The site on arabinose 5-phosphate isomerase KdsD from Burkholderiales poses a mixed chemical problem. Arginines, a lysine and a histidine give it much positive charge, a few acidic residues lie among them, and small greasy patches fill the gaps. A binder must answer the charge without burying its own charged groups unpaired, and still find hydrophobic contact. The sequence used here may be one domain of the enzyme. The binder is an antibody Fv, a heavy and a light variable domain.

Every structure and every outcome below comes from computation by a structure prediction model; no assay has measured any of them.

Target sequence: MGRRLLTHVRDVMRRGVDVPQVAQDVSSVALMREMSAKGLGCSAVVNASGELVGIFTDGDLRRCVEAGVDLRSRTAQDVMHARPLTIKPDLLAVAAARMMEEHGITAVLVADDNQRLQGVVHIRDLMRAKVI

Starting binder, heavy then light chain: VH: QVQLVESGGGVVQPGRSLRLSCAASGFLLLAQDIHWVRQAPGKGLEWVAVIISSEGKPSYIESVKGRFTISRDNSKNTLYLQMNSLRVEDTAVYYCALAGSLGSSSGPNWGQGTLVTVSS VL: DVVMTQSPLSLAVTLGQPASISCRSTQSPQDNGWQRYRNWFQQRPGQSPRRLIYKDSKRASGVPDRFSGSESGTDFTLKISRVEAEDVGLYYCMQDGPTSWTFGQGTKVEIK

Binder residues carry the prefix H: or L:, and target residues carry none. Numbering runs sequentially along each chain and is not an antibody scheme.

In the starting model, H:Leu28 and H:Leu30 in CDR-H1 lie against Val69, Arg74, Val79 and Cys64, while H:Asp33 hydrogen-bonds to His81. In CDR-H2, H:Ser53 also bonds to His81, and the backbone of H:Ser54 bonds to Arg63. On the light chain, L:Trp34 covers Leu85, L:Tyr37 lies on Arg83, and two salt bridges form: L:Lys58 with Glu51 and L:Asp96 with Arg83. This design is the first baseline.

H:L102F within the binding region of the binder is predicted to have a neutral influence on binding to the target. H:Leu102, in CDR-H3, makes only slight contact with Gln77; H:Phe102 rests on Ala82 instead. Presumably one hydrophobic side chain replaces another at the edge of a small patch, with little net change. The baseline stays as it is.

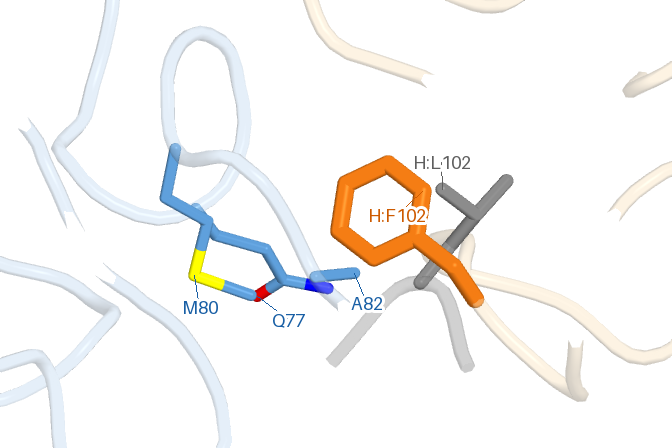
Close-up of H:L102F near Gln77, Met80 and Ala82, with the old side chain gray, the new one orange and the target's residues blue. In every panel, a dashed line is a polar contact in that particular model; the text follows the consensus of the predictions, so the two can differ.

Note on H:Q32L, H:D33H and L:G33I, made together: predicted binding goes down, and by a large margin. Before the change, H:Gln32 lightly touches Met80 and Ala82, H:Asp33 hydrogen-bonds to His81, and L:Gly33 grazes Thr86 and Met99. Afterwards the model places none of the three new side chains reliably, so no contacts explain the drop. Losing the acid that faces His81 may contribute, but the three mutations cannot be separated. The baseline is kept.

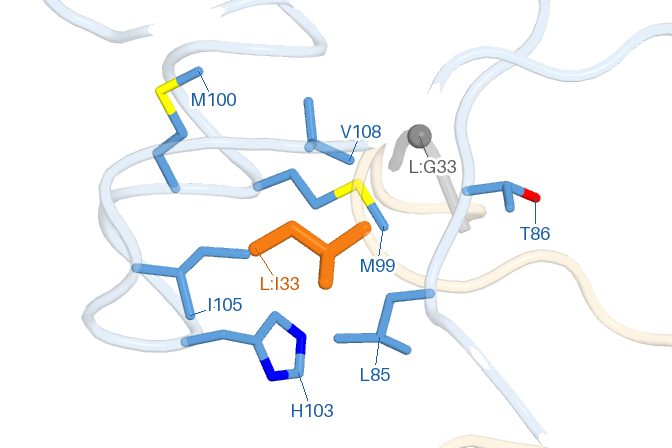
Close-up of L:G33I, with the mutant laid onto the earlier pose, near Leu85, Thr86, Met99 and His103.

It is the H:S54R variant whose binding to the target is assessed here, and that binding is predicted to be stronger than that of the baseline. H:Ser54 in CDR-H2 offers Arg63 only a backbone hydrogen bond. H:Arg54 keeps that bond and extends over Asp60 and His81, although it also brings a like charge near Arg63, and H:Ala31 loses its contact with Val79. The likely gain is a positive side chain beside the acidic Asp60. H:S54R is carried forward into the new baseline.

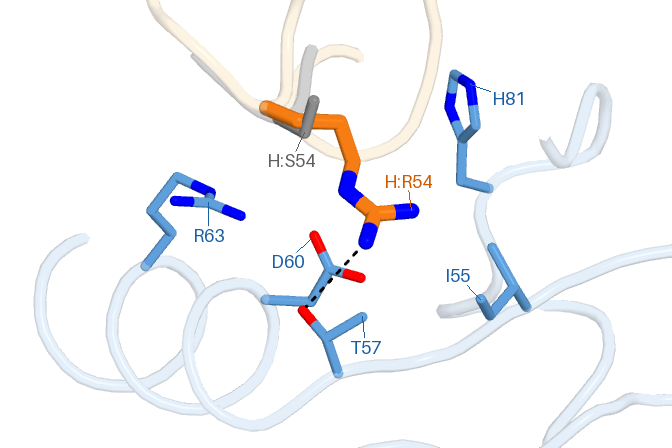
Close-up of H:S54R near Asp60, Arg63 and His81.

Our calculations indicated that L:R36K was neutral toward complex formation with the target. L:Arg36, in CDR-L1, only grazes Arg83, and L:Lys36 has no steady contact with the target. Both side chains are positive, as is Arg83, so there is probably little attraction here to lose. The baseline does not change.

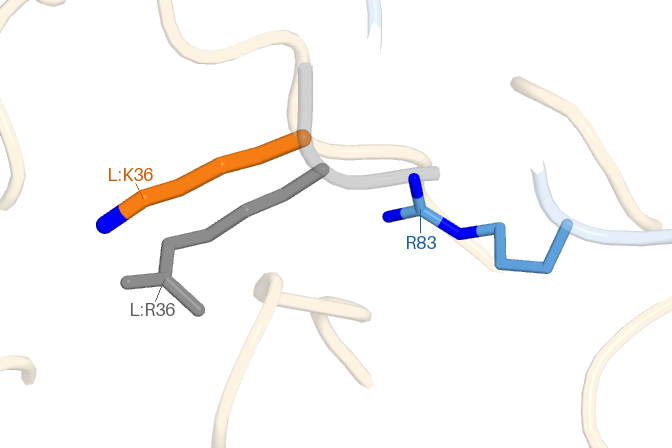
Close-up of L:R36K near Arg83.

L:G33L and L:W34H, tried together within the binding region of the binder, are predicted to have a neutral influence on binding to the target. L:Gly33 touches Thr86, Ile87, Leu91 and Met99 only lightly, whereas L:Leu33 settles on Ala95 and Met99. L:Trp34 gives up Arg83 and Leu85, and L:His34 hydrogen-bonds to Glu102. The backbone of L:Asp96 also gains a bond to Arg83. New hydrophobic and polar contacts perhaps offset the lost aromatic surface. The baseline stands.

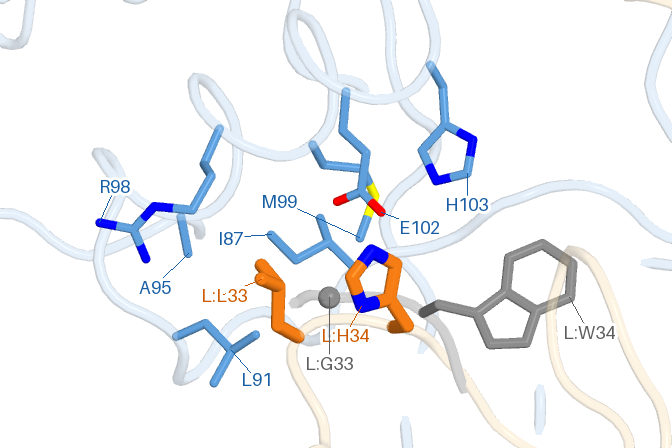
Close-up of L:G33L and L:W34H near Ala95, Met99 and Glu102.

Note on H:L30I, L:K58Y and L:D96M as one mutant: predicted binding goes down sharply. H:Leu30 lies on Cys64, and H:Ile30 moves to Arg63. L:Lys58 has a salt bridge with Glu51, which L:Tyr58 exchanges for a hydrogen bond to the backbone of Asn114. L:Asp96 has a salt bridge with Arg83, while L:Met96 only lies against that arginine. Two charge pairs vanish, a plausible cause that the new hydrogen bonds from L:Gln35 and L:Gly97 do not make good. No single mutation can be blamed, and the baseline is retained.

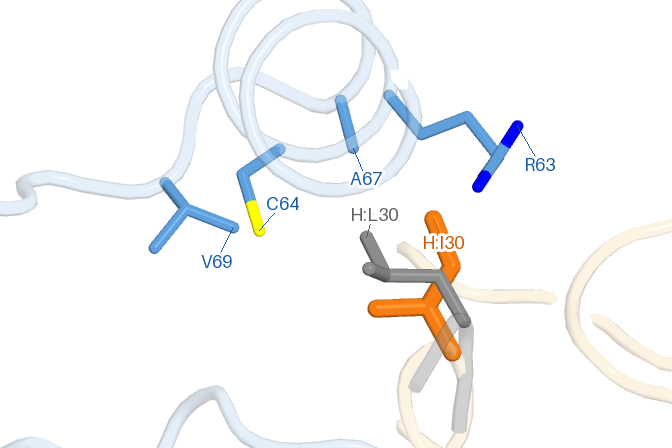
Close-up of H:L30I near Arg63, Cys64, Ala67 and Val69.

It is the H:L28S, H:L102Y variant whose binding to the target is assessed here, and that binding is predicted to be far weaker than that of the baseline. H:Leu28 covers Val69, Arg74 and Val79; H:Leu102 merely brushes Ala82. The model gives neither H:Ser28 nor H:Tyr102 a reliable position. A small polar serine would be expected to cover the valines poorly, though the share owed to each mutation is unknown. The baseline remains.

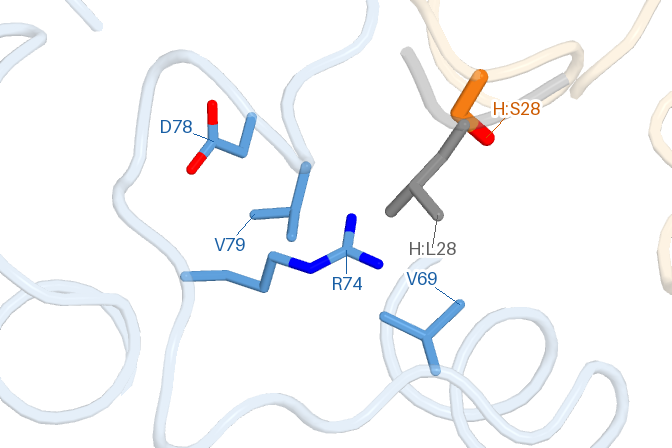
Close-up of H:L28S near Val69, Arg74, Asp78 and Val79.

Our calculations indicated that H:L102F, L:W34H and L:Q35N, combined, favored complex formation with the target. H:Phe102 touches Ala82 as lightly as H:Leu102 did. L:Trp34 leaves Arg83 and Leu85, and L:His34 turns to Met99 and His103, with a hydrogen bond to the latter. L:Gln35 bonds to Lys88; L:Asn35 instead bonds to Thr86 and to the backbone of Pro84 and Thr86, lies on Leu85, and keeps its own backbone bond to Arg83. This denser polar network around L:Asn35 is a likely contributor, but the gain belongs to the trio. All three mutations enter the baseline.

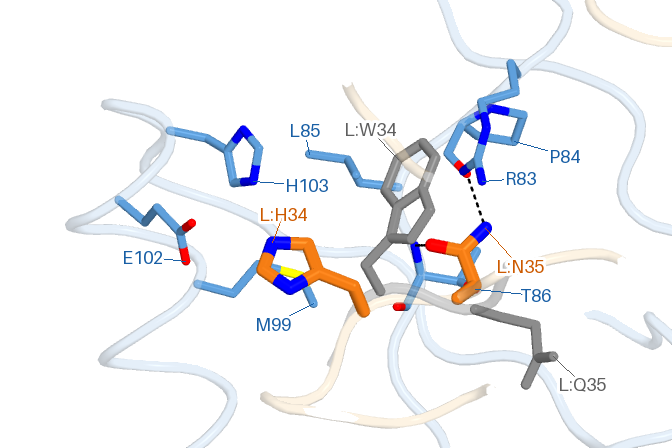
Close-up of L:W34H and L:Q35N near Leu85, Thr86, Met99 and His103.

H:L28F, H:S53H and L:N35F, together within the binding region of the binder, are predicted to have a neutral influence on binding to the target. H:Phe28 keeps Val69 and Arg74 but leaves Val79. H:His53 trades the bond of H:Ser53 to His81 for one to Asp60. L:Phe35 loses the polar contacts of L:Asn35 and lies on Lys88. Meanwhile H:Glu55 forms salt bridges with Arg62 and Arg63, while H:Asp33 loses its bond to His81 and H:Arg54 its contacts with Arg63 and His81. New charge pairs may balance the losses. The baseline is unchanged.

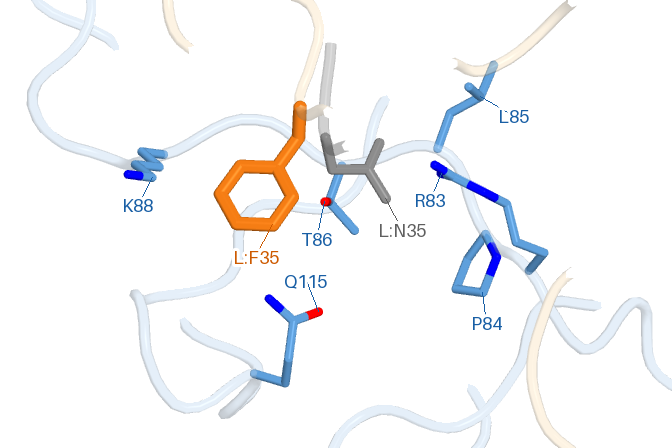
Close-up of L:N35F near Arg83, Leu85, Thr86 and Lys88.

Note on H:A31N: predicted binding goes down. H:Ala31, in CDR-H1, lightly touches Val79, Met80, His81 and Ala82. The side chain of H:Asn31 bonds to the backbone of Val79, and its own backbone bonds to His81. Elsewhere, H:Ser53 loses its bond to His81, L:His34 its contact with His103, and the backbone of L:Asp96 its bond to Arg83. The new hydrogen bonds perhaps do not repay those lost. The mutation is dropped.

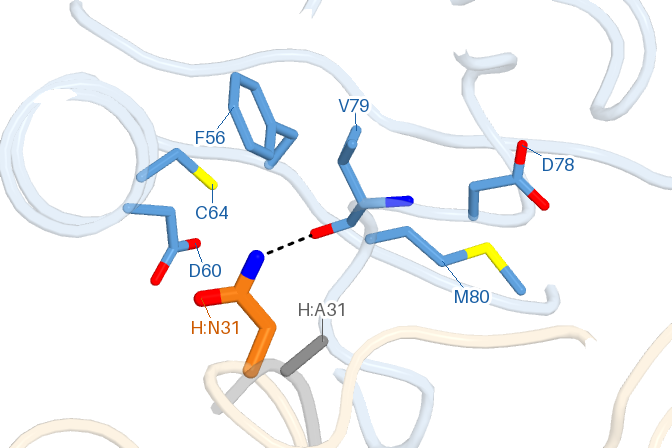
Close-up of H:A31N near Asp60, Asp78, Val79 and Met80.

It is the H:A31V, H:F102I, L:N35D variant whose binding to the target is assessed here, and that binding is predicted to be weaker than that of the baseline. H:Val31 gains contact with Val79 and Met80, and H:Ile102 sits on Ala82. L:Asp35 pairs with Lys88 and still bonds to Thr86, but loses Leu85 and the backbone of Pro84. On the heavy chain, H:Asp33 loses its bond to His81, and H:Arg54 its contacts with Arg63 and His81. Those heavy-chain losses may outweigh the new salt bridge; the mutations are not separable. The baseline holds.

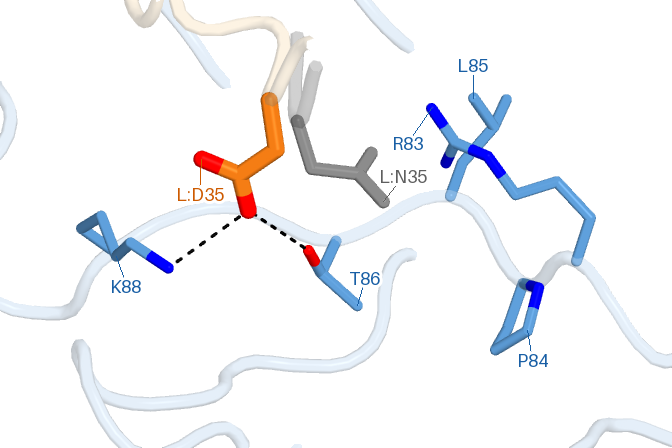
Close-up of L:N35D near Arg83, Leu85, Thr86 and Lys88.

Our calculations indicated that H:S53P, H:R54L and H:F102Y, combined, strongly disfavored complex formation with the target. H:Ser53 had a hydrogen bond to His81; H:Pro53 only grazes it, along with Asp60 and Arg63. H:Arg54 had a backbone bond to Arg63 and lay on His81, whereas H:Leu54 scarcely meets Thr57 and Arg63. H:Tyr102 adds a faint touch on Val53 to that on Ala82. An uncharged leucine cannot answer Asp60 as arginine can, which may be part of the cause. The baseline stays in place.

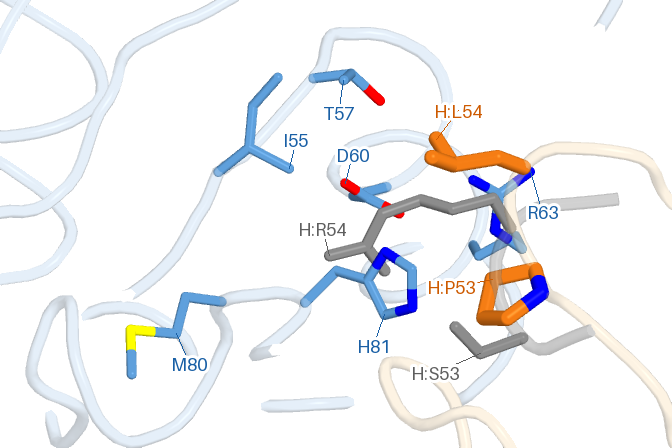
Close-up of H:S53P and H:R54L near Thr57, Asp60, Arg63 and His81.

H:S53N and L:Y37L, paired within the binding region of the binder, are predicted to disfavor binding to the target. H:Asn53 lies against His81 but lacks the hydrogen bond of H:Ser53. L:Tyr37, in CDR-L1, covers Arg83 and Gln115 and bonds to the latter; L:Leu37 has no steady contact. Leucine has neither the hydroxyl nor the aromatic ring of tyrosine, a probable part of the loss, though H:S53N changes at the same time. The baseline is kept.

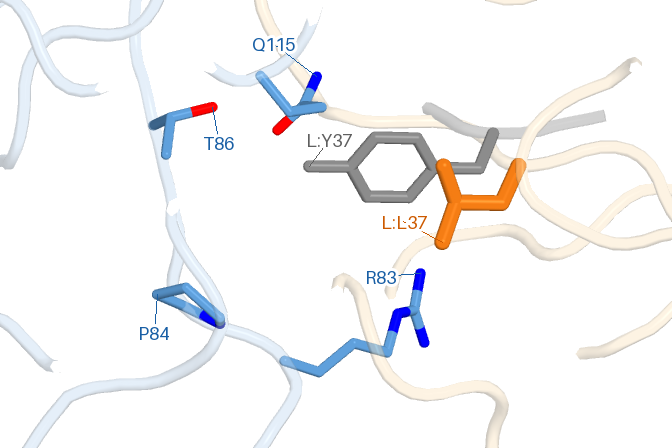
Close-up of L:Y37L near Arg83, Pro84, Thr86 and Gln115.

Note on H:L30V: predicted binding stays put. H:Leu30 lies on Cys64, and H:Val30 on Arg63 and Ala67. H:Ala31 regains Val79, and the backbone of H:Ser53 bonds to Arg63. Both side chains are hydrophobic, so the patch is probably served about equally well. The baseline does not move.

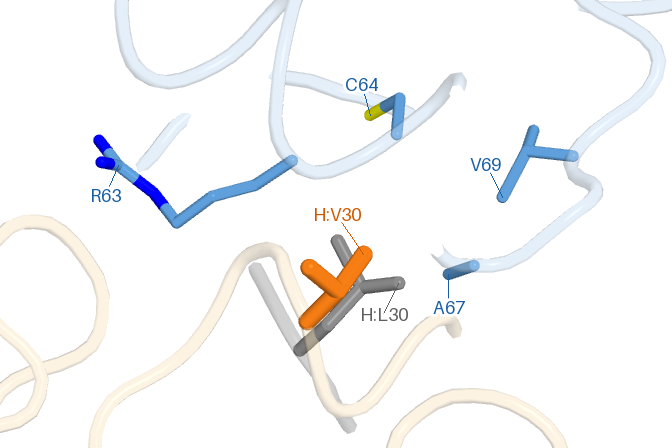
Close-up of H:L30V near Arg63, Cys64, Ala67 and Val69.

It is the L:H34G, L:S100P variant whose binding to the target is assessed here, and that binding is predicted to be stronger than that of the baseline. L:His34 contacts Met99 and His103, while L:Gly34 only skims Lys88 and Leu91. Position 100, in CDR-L3, has no steady contact before or after. The whole pose shifts: H:Leu28 gains a backbone bond to Asp78, H:Ala31 a backbone bond to His81, and H:Asp33 and H:Ser53 release His81. These contacts do not clearly explain the gain, nor do they divide it between the two mutations. Both join the baseline.

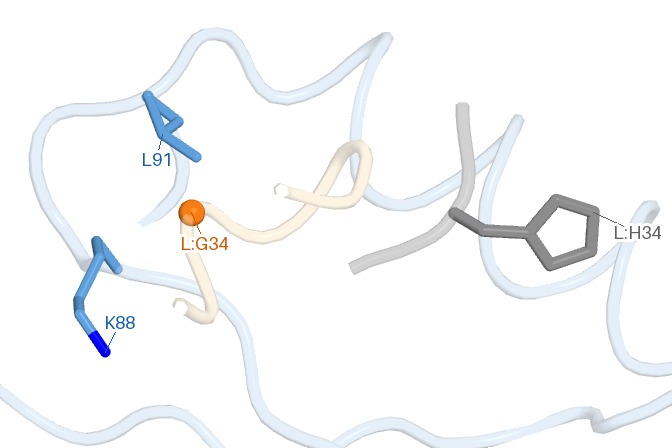
Close-up of L:H34G near Lys88 and Leu91, with the old binder laid onto the new pose.

Our calculations indicated that H:A31N, now made in the shifted pose, was neutral toward complex formation with the target. H:Ala31 lies on Val79 and has a backbone bond to His81. H:Asn31 keeps that bond, adds side-chain bonds to Arg63 and the backbone of Val79, and reaches Asp60. The extra polar contacts bring no predicted gain, perhaps because burying the amide has its own cost. H:Ala31 remains.

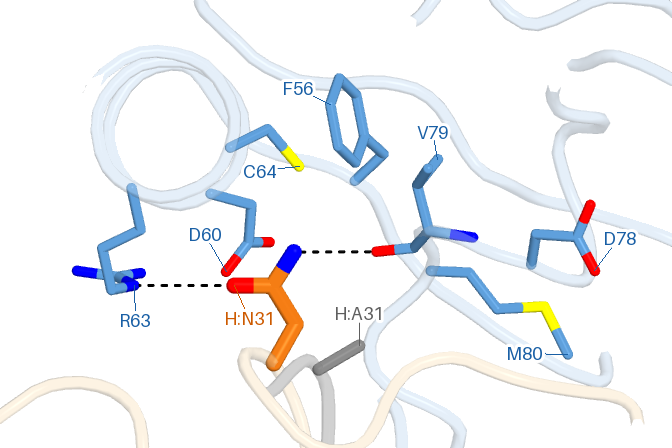
Close-up of H:A31N in the shifted pose near Asp60, Arg63, Val79 and Met80.

The best design is therefore the baseline carrying H:S54R, H:L102F, L:W34G, L:Q35N and L:S100P relative to the start. Its binding is predicted to be far stronger than that of the starting design, and its modelled interface is confident.

Best binder, heavy then light chain: VH: QVQLVESGGGVVQPGRSLRLSCAASGFLLLAQDIHWVRQAPGKGLEWVAVIISREGKPSYIESVKGRFTISRDNSKNTLYLQMNSLRVEDTAVYYCALAGSFGSSSGPNWGQGTLVTVSS VL: DVVMTQSPLSLAVTLGQPASISCRSTQSPQDNGGNRYRNWFQQRPGQSPRRLIYKDSKRASGVPDRFSGSESGTDFTLKISRVEAEDVGLYYCMQDGPTPWTFGQGTKVEIK

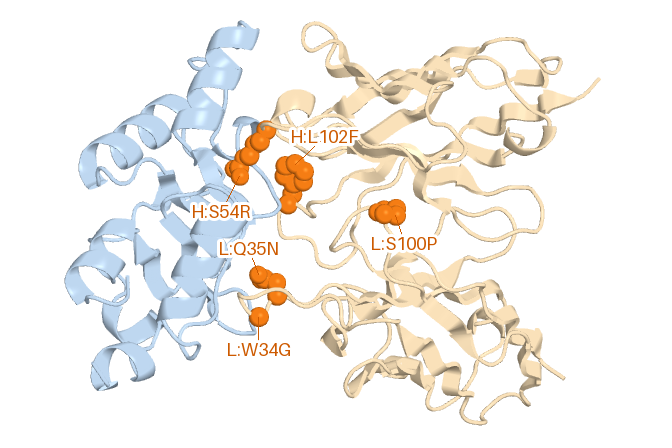
The whole complex, with the target pale blue, the binder pale orange and the side chains that differ from the start shown as orange spheres.

The predictions favor a binder that treats this site as three neighboring surfaces. Against Val69, Arg74 and Val79, H:28 calls for a hydrophobic side chain: leucine serves, phenylalanine is tolerated in a combination, and serine appears in a much weaker one. H:30 accepts leucine or valine. H:31 does well with small alanine; asparagine ranges from harmful to neutral with the pose.

Around Asp60, Arg63 and His81, H:54 is the clearest lesson, since arginine improves predicted binding on its own and ends in a salt bridge with Asp60. Leucine there belongs to a much weaker combination. H:Gln32 bonds to the backbone of Met80 and Ala82, and is best left polar. At H:102, leucine and phenylalanine are alike when compared alone, while tyrosine occurs only in two much weaker combinations.

Around Arg83, L:Asp96 supplies the opposite charge and L:Tyr37 an aromatic surface; replacements for both appear only in weaker combinations. L:35 seems to suit asparagine, which bonds to Thr86, although phenylalanine is tolerated in one combination. L:34 needs no large side chain, as glycine is present in the best design. What to avoid, with the doubt that combined mutations leave, is removing the charges that face Asp60 and Arg83, putting a small polar residue on the valine patch, and assuming that an added hydrogen bond must strengthen binding.